Client: The target is the bifunctional hydroxymethylpyrimidine kinase/phosphomethylpyrimidine kinase from Vibrio: MPMADVIVSSKYVLEQFTGVKISDVESATQACQKALEMGPKLILVTNIELEEHFTMMLATPKSIYISQRPMLDFETPPAGVGELTAVVFTTCLVKRMSPVAALRHTNNAVYGVLELTYDNGSSELETIAGQYEFVEPTFDFPVKKLMALSMV

The starting antibody Fv, numbered sequentially along its heavy (H:) and light (L:) chains, is: VH: EVQLVESGAEVKKPGSSVKVSCMASGGSVRRQAFSWVRQAPGQGLEWMGGILSRLGLLNYAQKFQGRVTITADASTSTVYMELSSLRSEDTAVYYCARVVLLPDGGRINWVMKVWGQGTTVTVSS VL: QSALTQPASLSGSPGQSITISCSGSSSDGINMDMLSWYQQHPGKAPKLIIYDVDYRPSGVSDRLSGSKSGTTASLTISGLQAEDEADYYCSSIDSKDRVVFGGGTKLTVL

Modelled complex:
Amino acid sequence: MPMADVIVSSKYVLEQFTGVKISDVESATQACQKALEMGPKLILVTNIELEEHFTMMLATPKSIYISQRPMLDFETPPAGVGELTAVVFTTCLVKRMSPVAALRHTNNAVYGVLELTYDNGSSELETIAGQYEFVEPTFDFPVKKLMALSMV
Amino acid sequence: EVQLVESGAEVKKPGSSVKVSCMASGGSVRRQAFSWVRQAPGQGLEWMGGILSRLGLLNYAQKFQGRVTITADASTSTVYMELSSLRSEDTAVYYCARVVLLPDGGRINWVMKVWGQGTTVTVSS
Amino acid sequence: QSALTQPASLSGSPGQSITISCSGSSSDGINMDMLSWYQQHPGKAPKLIIYDVDYRPSGVSDRLSGSKSGTTASLTISGLQAEDEADYYCSSIDSKDRVVFGGGTKLTVL
Repeated sequence: MPMADVIVSSKYVLEQFTGVKISDVESATQACQKALEMGPKLILVTNIELEEHFTMMLATPKSIYISQRPMLDFETPPAGVGELTAVVFTTCLVKRMSPVAALRHTNNAVYGVLELTYDNGSSELETIAGQYEFVEPTFDFPVKKLMALSMV
Repeated sequence: EVQLVESGAEVKKPGSSVKVSCMASGGSVRRQAFSWVRQAPGQGLEWMGGILSRLGLLNYAQKFQGRVTITADASTSTVYMELSSLRSEDTAVYYCARVVLLPDGGRINWVMKVWGQGTTVTVSS
Repeated sequence: QSALTQPASLSGSPGQSITISCSGSSSDGINMDMLSWYQQHPGKAPKLIIYDVDYRPSGVSDRLSGSKSGTTASLTISGLQAEDEADYYCSSIDSKDRVVFGGGTKLTVL
């Protein structure tokens, strides 16, 4: 898949592009479907916060997928999580992983780094101390396929 | 890439203890999760327990509670399983495994992704 | 007695598809949504082939697939080959997040 067809977007940026306010899985799906109509073939929404969970959504023309992780209660959240997420996901695609496998690995790796950062009490992402999380993540979160929503 | 190398075969008498070691190269025993699984001759797999030191996660199978101790030593990159009060029924191959933890809905599964070669422990008088 | 029930043995011919079942006990709180499958050739350590019901790790043949219906998980091997002759174990967790293995299925390829 050409990288020009891939968008990695924060919730906020996607809301601005589509005019859809994202407050749950259903509205996030609607925003992704609108964005797909604009030309891209693959969309990753990196930061949907739903209750106690941090949710990533992957949208393809055929299906919507999510992967969730626990929210970590940082006193001061570290900077650069969105950038790390985009780099890991893009790297997975360049290595020719399927989009679903890339979603799964990205959530796992980012959580592994975040959880280590949290456990160490660090103010900066522990990308060096957590470098093994990019190869073999400690935690593996499920990817859930949502039904095709083209009729909804 | 993590490789797991277990200690050599052991012959033990009933009533004694055995401590099997598992050296993990290419990873961190403090930061990674591990399990021990055994297999008696001609029998199926039995999970003994698992550890993730950094998070203080330690879980033992009910059957081995009170007899098994699983530890990790970051300075030697080694995970240990010690089984006490040995009986002839403890004759088995003992595997260490690097685990990927699968959390879902407040539950955690210990999935054994990389396996050691196994350590044969024979308990006989 | 395992809380995960598998047939003790199955056989199939080269080129056929075969399905190995694994049924959980609801009374023991077995989580069938977290089901894994392991393959073990004689004298070798087990190998993870399926986890999370249907997820196949890299390096595992696409002839192997997992599924679940209710409290029964299934491992399907299509296009049977001699190398598929092995013992197969399903696994998940009980209500206290302790790992449970099924009793194992010996697959013979005739």

Consultant: Every structure and change in binding discussed here is a prediction, not a measurement.

Client: What does H:Gly26Ala do?

Consultant: Predicted binding is essentially unchanged. In CDR-H1, the glycine only grazes the target's Tyr132, and alanine finds no lasting partner. This position seems to contribute little, and the starting design remains the current lead.

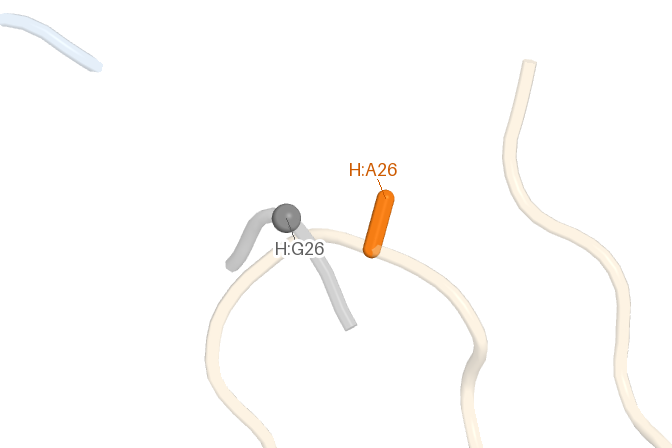
H:Gly26Ala, with no target residue near enough to draw; close-ups show old side chains in gray, new ones in orange and target residues in blue. The close-ups each come from a single predicted structure, whose polar contacts are dashed; only those that persist from model to model count as bonds in the text.

Client: And H:Leu101Val, in CDR-H3?

Consultant: The modelled interaction gets weaker. The leucine rests against the target's Phe139 while its backbone hydrogen-bonds to the backbones of Thr138 and Asp140. With valine, the complex cannot be placed reliably. A shorter side chain that branches close to the backbone may reach Phe139 less well, so leucine stays.

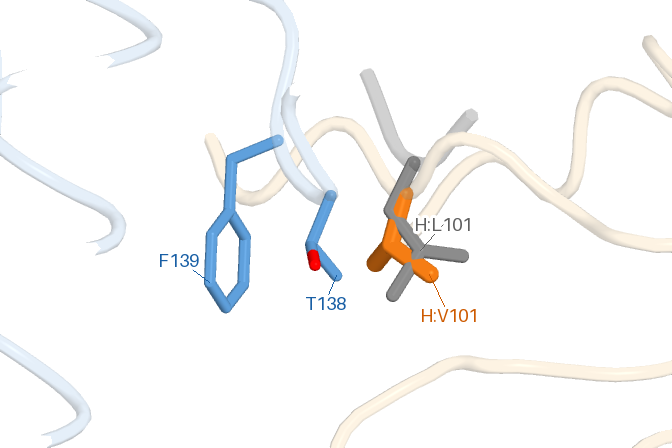
H:Leu101Val with target Thr138 and Phe139.

Client: What about H:Arg31Phe/H:Val99Phe/L:Tyr55Trp?

Consultant: Predicted affinity falls sharply. In the current lead, H:Arg31 lies against the target's Leu116 and makes a backbone hydrogen bond to Thr138, H:Val99 just brushes Thr138, and L:Tyr55 leans on Arg104. The variant has no dependable pose. The new rings might crowd the interface, but no single swap can be blamed.

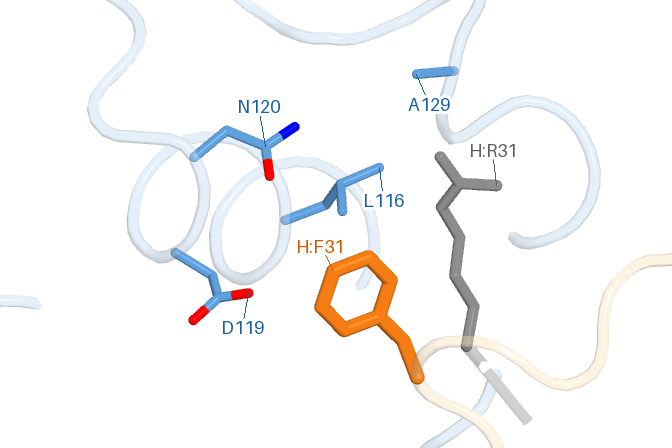
H:Arg31Phe, overlaid on the earlier pose, with target Leu116, Asp119, Asn120 and Ala129.

Client: How does L:Tyr55Lys fare on its own?

Consultant: It is predicted to bind much worse. This CDR-L2 tyrosine lays its ring against the target's Arg104. Lysine removes the ring and brings a positive charge to an already positive neighbour, which plausibly explains why no clear binding arrangement emerges. The starting design still leads.

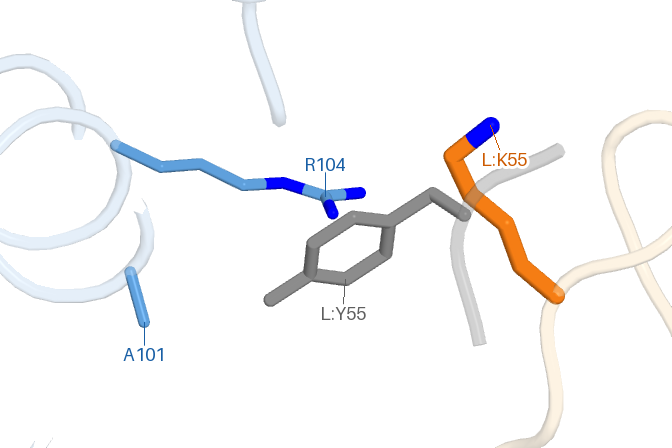
L:Tyr55Lys with target Ala101 and Arg104.

Client: What happens with H:Leu55Arg, in CDR-H2?

Consultant: Predicted binding is improved, and this becomes the current lead. Leucine touched the target's Phe139, whereas arginine forms salt bridges with Glu115 and Asp119 on a target helix. A long, positive side chain suits that acidic pair.

The pose also shifts. H:Arg31 gives up Leu116 and its Thr138 hydrogen bond and settles against Tyr132, while H:Arg54 loses its bridge to Asp119. H:Gln32 gains a hydrogen bond to Glu136, and H:Leu102 meets Phe141. The benefit may therefore come from both the new charge pairing and the repositioning.

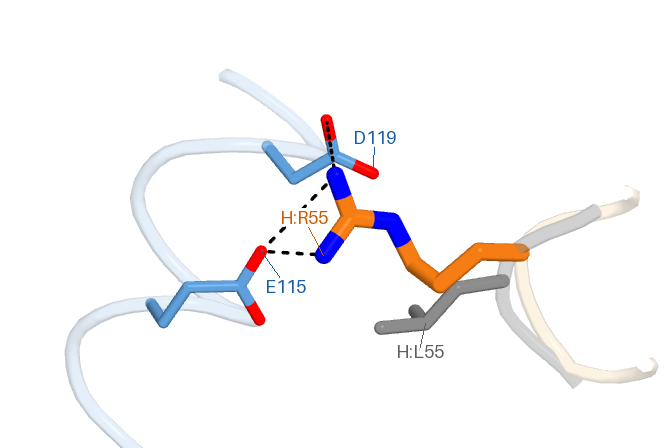
H:Leu55Arg with target Glu115 and Asp119, the old binder overlaid on the new pose.

Client: Next is H:Gln32Asn/H:Leu101Asn/L:Tyr55Val.

Consultant: The modelled interaction gets far weaker, and the binder's placement becomes uncertain. In the current lead, H:Gln32 hydrogen-bonds to the target's Glu136, H:Leu101 covers Phe139, and L:Tyr55 hydrogen-bonds to Arg104 while touching both it and Pro142. The swaps shorten the first, make the second polar and strip the ring from the third. Any of these could matter, and none is kept.

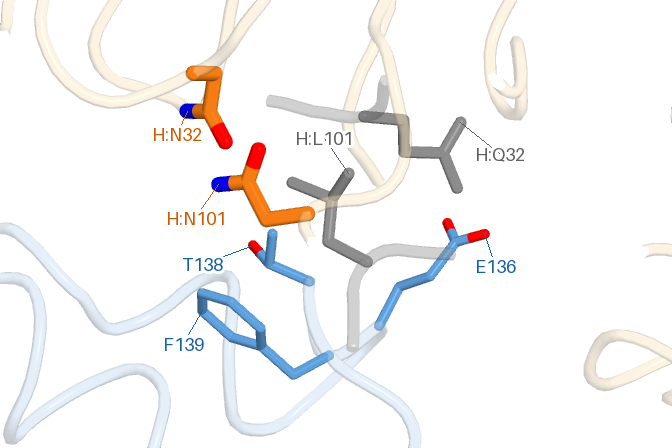
H:Leu101Asn and H:Gln32Asn with target Glu136, Thr138 and Phe139.

Client: What does L:Asp54Glu do?

Consultant: Predicted affinity falls. The CDR-L2 aspartate forms a salt bridge with the target's Lys144, but glutamate holds no steady contact despite carrying the same charge. Nearby, L:Tyr51 loses its hydrogen bond to Asp140, and L:Asp52 loses hold of Pro142 and Lys144. The extra length apparently unsettles the local geometry, so aspartate stays.

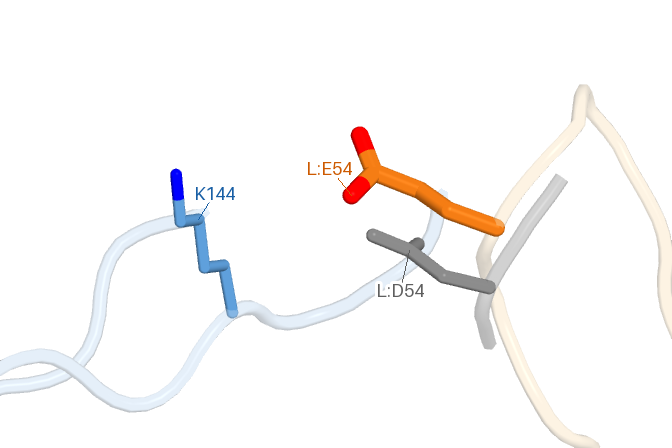
L:Asp54Glu with target Lys144.

Client: And H:Gly27Met/L:Tyr51Arg/L:Tyr55His?

Consultant: Predicted binding is greatly reduced, with no trustworthy pose to inspect. H:Gly27 hardly reached the target's Glu136, but the tyrosines were well engaged. The framework residue L:Tyr51 hydrogen-bonded to Arg104 and Asp140, and L:Tyr55 contacted Arg104 and Pro142. Placing an arginine beside Arg104 could be costly, though this step cannot separate the swaps. All are dropped.

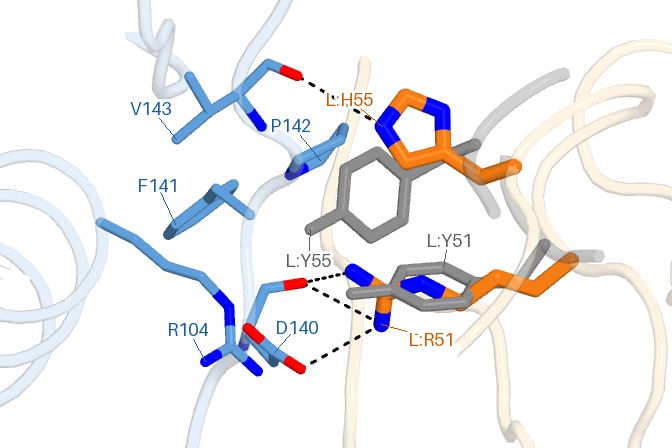
L:Tyr51Arg and L:Tyr55His with target Arg104, Asp140, Phe141 and Pro142.

Client: What about H:Pro103Val, in CDR-H3?

Consultant: Predicted affinity rises sharply, making this the current lead. Proline touched the target's Pro70, Tyr111, Phe139 and Phe141. Valine keeps only the phenylalanines, but adds a backbone-to-backbone hydrogen bond with Asp140. Proline has no amide hydrogen to donate, so replacing it probably lets the loop extend the backbone pairing begun at H:Leu101.

Elsewhere, H:Arg31 regains its hydrogen bond to Thr138, H:Leu52 meets Thr138, and H:Arg54 bridges to Asp119 again. The design absorbs the loss of contacts from H:Gln32 to Glu136, H:Leu102 to Phe141 and H:Asp104 to His53.

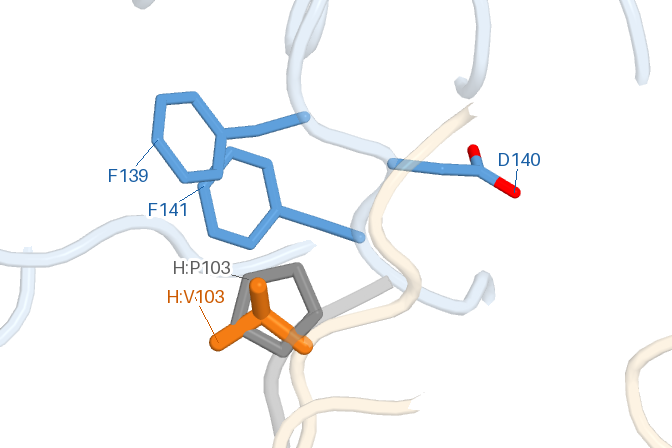
H:Pro103Val with target Phe139, Asp140 and Phe141, the old binder overlaid on the new pose.

Client: How does H:Arg98Ile/H:Leu102Ile/L:Tyr51Trp compare with that?

Consultant: It is predicted to bind far worse and is set aside. H:Ile102 still sits against the target's Asp140 and Pro142, and L:Trp51 preserves the hydrogen bond and packing with Asp140. H:Ile98, however, cannot replace the arginine's salt bridge to Glu136. L:Asp52 also comes off Arg104 and ends up near the like-charged Asp140, and H:Arg31 loses its bond to Thr138. Poorer charge pairing is a likely cause, though no swap is isolated.

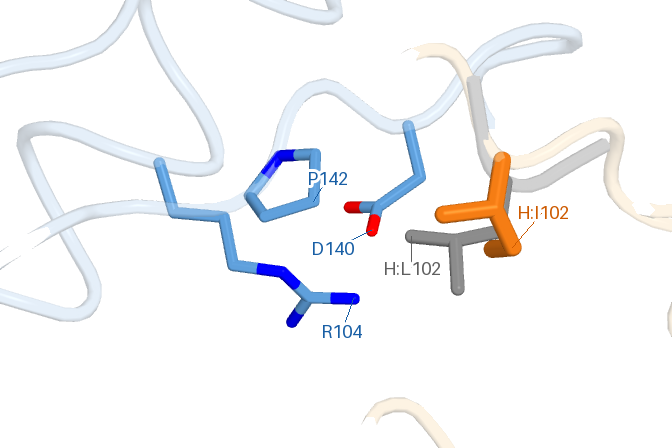
H:Leu102Ile with target Arg104, Asp140 and Pro142.

Client: And H:Gln32Asp/H:Leu102Gly/H:Asp104Pro?

Consultant: Predicted affinity drops steeply, and no convincing pose remains. H:Gln32 was only skimming the target's Glu136, but aspartate there would put like charges together. Glycine removes the side chain lying on Asp140 and Pro142. Proline replaces an aspartate that touched Pro142 and formed a salt bridge with Lys144. Glycine and proline could also reshape CDR-H3, so there are several possible causes. The current lead holds.

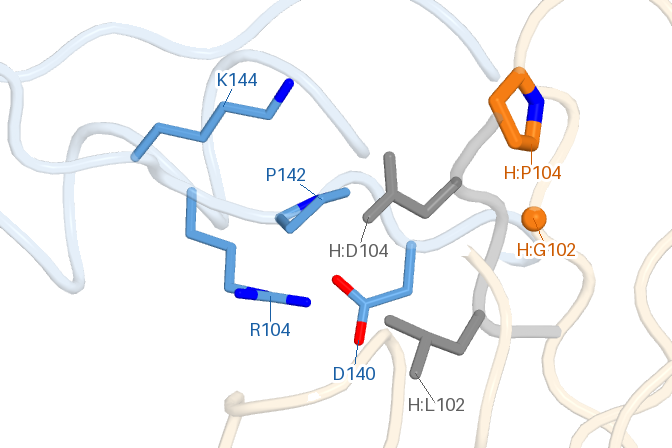
H:Leu102Gly and H:Asp104Pro with target Arg104, Asp140, Pro142 and Lys144.

Client: What comes of H:Arg54Thr/L:Tyr51Trp/L:Asp52Asn?

Consultant: The modelled interaction gets much weaker, so these are not kept. H:Thr54 touches the target's Phe139 in place of the arginine's salt bridges to Glu115 and Asp119. L:Asn52 lacks the charge that paired with Arg104 and is left only grazing it and Pro142. L:Trp51 loses the tyrosine's hydrogen bond to Asp140. H:Val100 and H:Val103 also slip off Asp140 and Phe139, respectively. The loosening involves both chains and cannot be pinned on one swap.

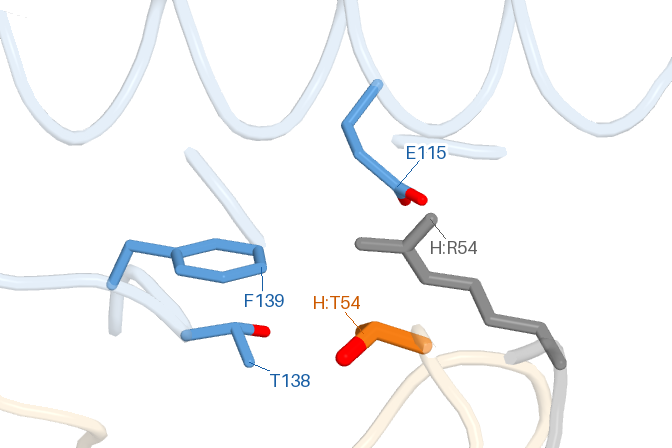
H:Arg54Thr with target Glu115, Thr138 and Phe139, the old binder overlaid on the new pose.

Client: What does L:Tyr55Phe do?

Consultant: Predicted binding is about the same. Phenylalanine lies against the target's Arg104 just as tyrosine does. Together with the earlier lysine result, this suggests that the ring matters and the hydroxyl is dispensable. The current lead keeps its tyrosine.

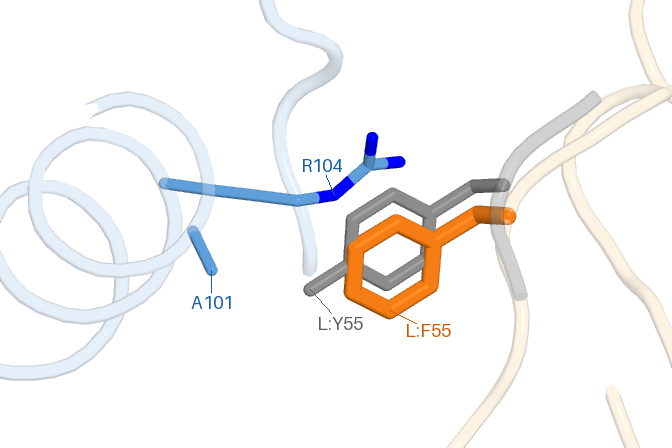
L:Tyr55Phe with target Ala101 and Arg104.

Client: And H:Leu102Arg?

Consultant: Predicted binding is strongly reduced. Arginine still touches the target's Asp140 and Pro142, but it forms no salt bridge with Asp140 and brings its charge close to Arg104. H:Val100 and L:Tyr51 lose their packing on Asp140, and H:Val103 loses Phe139. Repulsion and added bulk probably disturb the whole patch, so leucine stays.

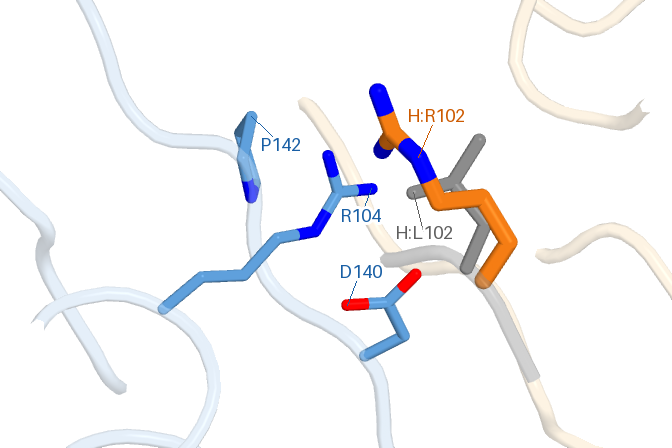
H:Leu102Arg with target Arg104, Asp140 and Pro142.

Client: What about H:Arg30Tyr/H:Arg54His/L:Tyr55Phe?

Consultant: The modelled interaction gets stronger, and all three swaps are carried forward. H:His54 trades the arginine's salt bridges for a hydrogen bond and packing with the target's Glu115, while H:Arg31 takes up bridges to Glu115 and Asp119. L:Phe55 touches Ala101 as well as Arg104, and H:Gln32 hydrogen-bonds to the backbone of Glu136. Packing is lost from H:Leu52 to Thr138, H:Arg55 to Glu115 and H:Val103 to Phe139.

Removing arginines from a crowded positive cluster may let the others pair better, but that is an inference. H:30 has no steady target contact before or after, and L:Tyr55Phe made no clear difference alone, so the credit belongs to the combination.

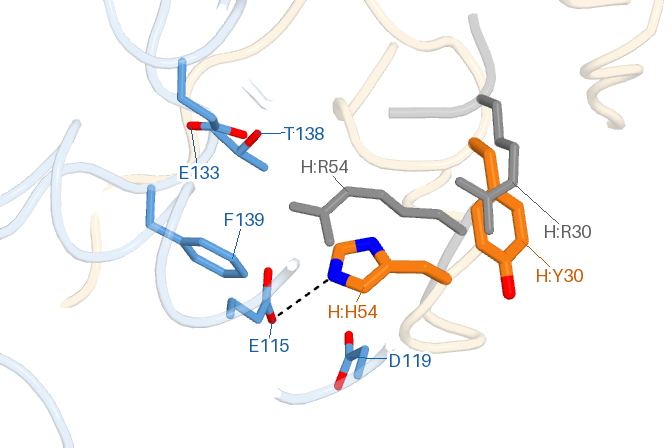
H:Arg54His and H:Arg30Tyr with target Glu115, Asp119, Glu133, Thr138 and Phe139.

Client: Which design is best overall?

Consultant: The one carrying H:Arg30Tyr/H:Arg54His/H:Leu55Arg/H:Pro103Val/L:Tyr55Phe. It is predicted to bind far better than the start, and its interface is modelled with confidence.

Its sequence is: VH: EVQLVESGAEVKKPGSSVKVSCMASGGSVYRQAFSWVRQAPGQGLEWMGGILSHRGLLNYAQKFQGRVTITADASTSTVYMELSSLRSEDTAVYYCARVVLLVDGGRINWVMKVWGQGTTVTVSS VL: QSALTQPASLSGSPGQSITISCSGSSSDGINMDMLSWYQQHPGKAPKLIIYDVDFRPSGVSDRLSGSKSGTTASLTISGLQAEDEADYYCSSIDSKDRVVFGGGTKLTVL

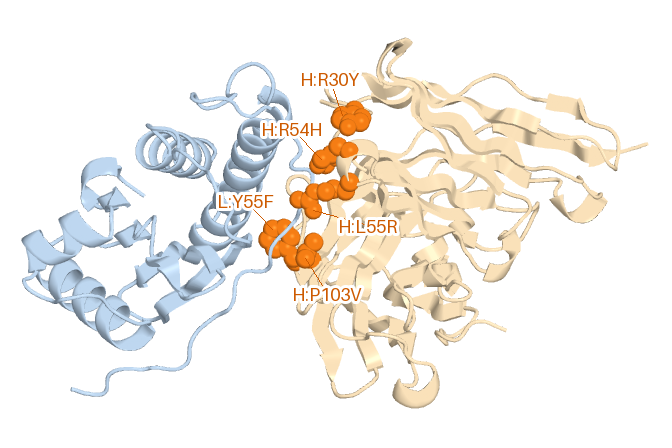
The whole final complex, with the target in pale blue, the binder in pale orange and side chains that differ from the start as orange spheres.

Client: So what does this target want from a binder?

Consultant: The predictions favor a CDR-H3 that pairs backbone to backbone with the target loop at Thr138 and Asp140, through H:101 and H:103. Nonpolar side chains at H:100 to H:103 cover the stretch from Phe139 to Pro142, with leucine preferred at H:101 and H:102 and valine over proline at H:103.

Around that core, they favor matched charges. H:Arg31 and H:Arg55 serve the acidic Glu115 and Asp119 patch, with H:His54 as a hydrogen-bonding neighbour. H:Arg98 and H:Lys113 pair with Glu136, H:Asp104 with Lys144, and L:Asp52 with Arg104. L:Tyr51 hydrogen-bonds to Asp140, and L:55 suits a phenylalanine or tyrosine ring against Arg104.

They argue against positive side chains near Arg104, whether at L:55 or H:102, and against swap combinations that remove salt bridges without replacing them. Even conservative changes, such as valine at H:101 or glutamate at L:54, can lower predicted affinity.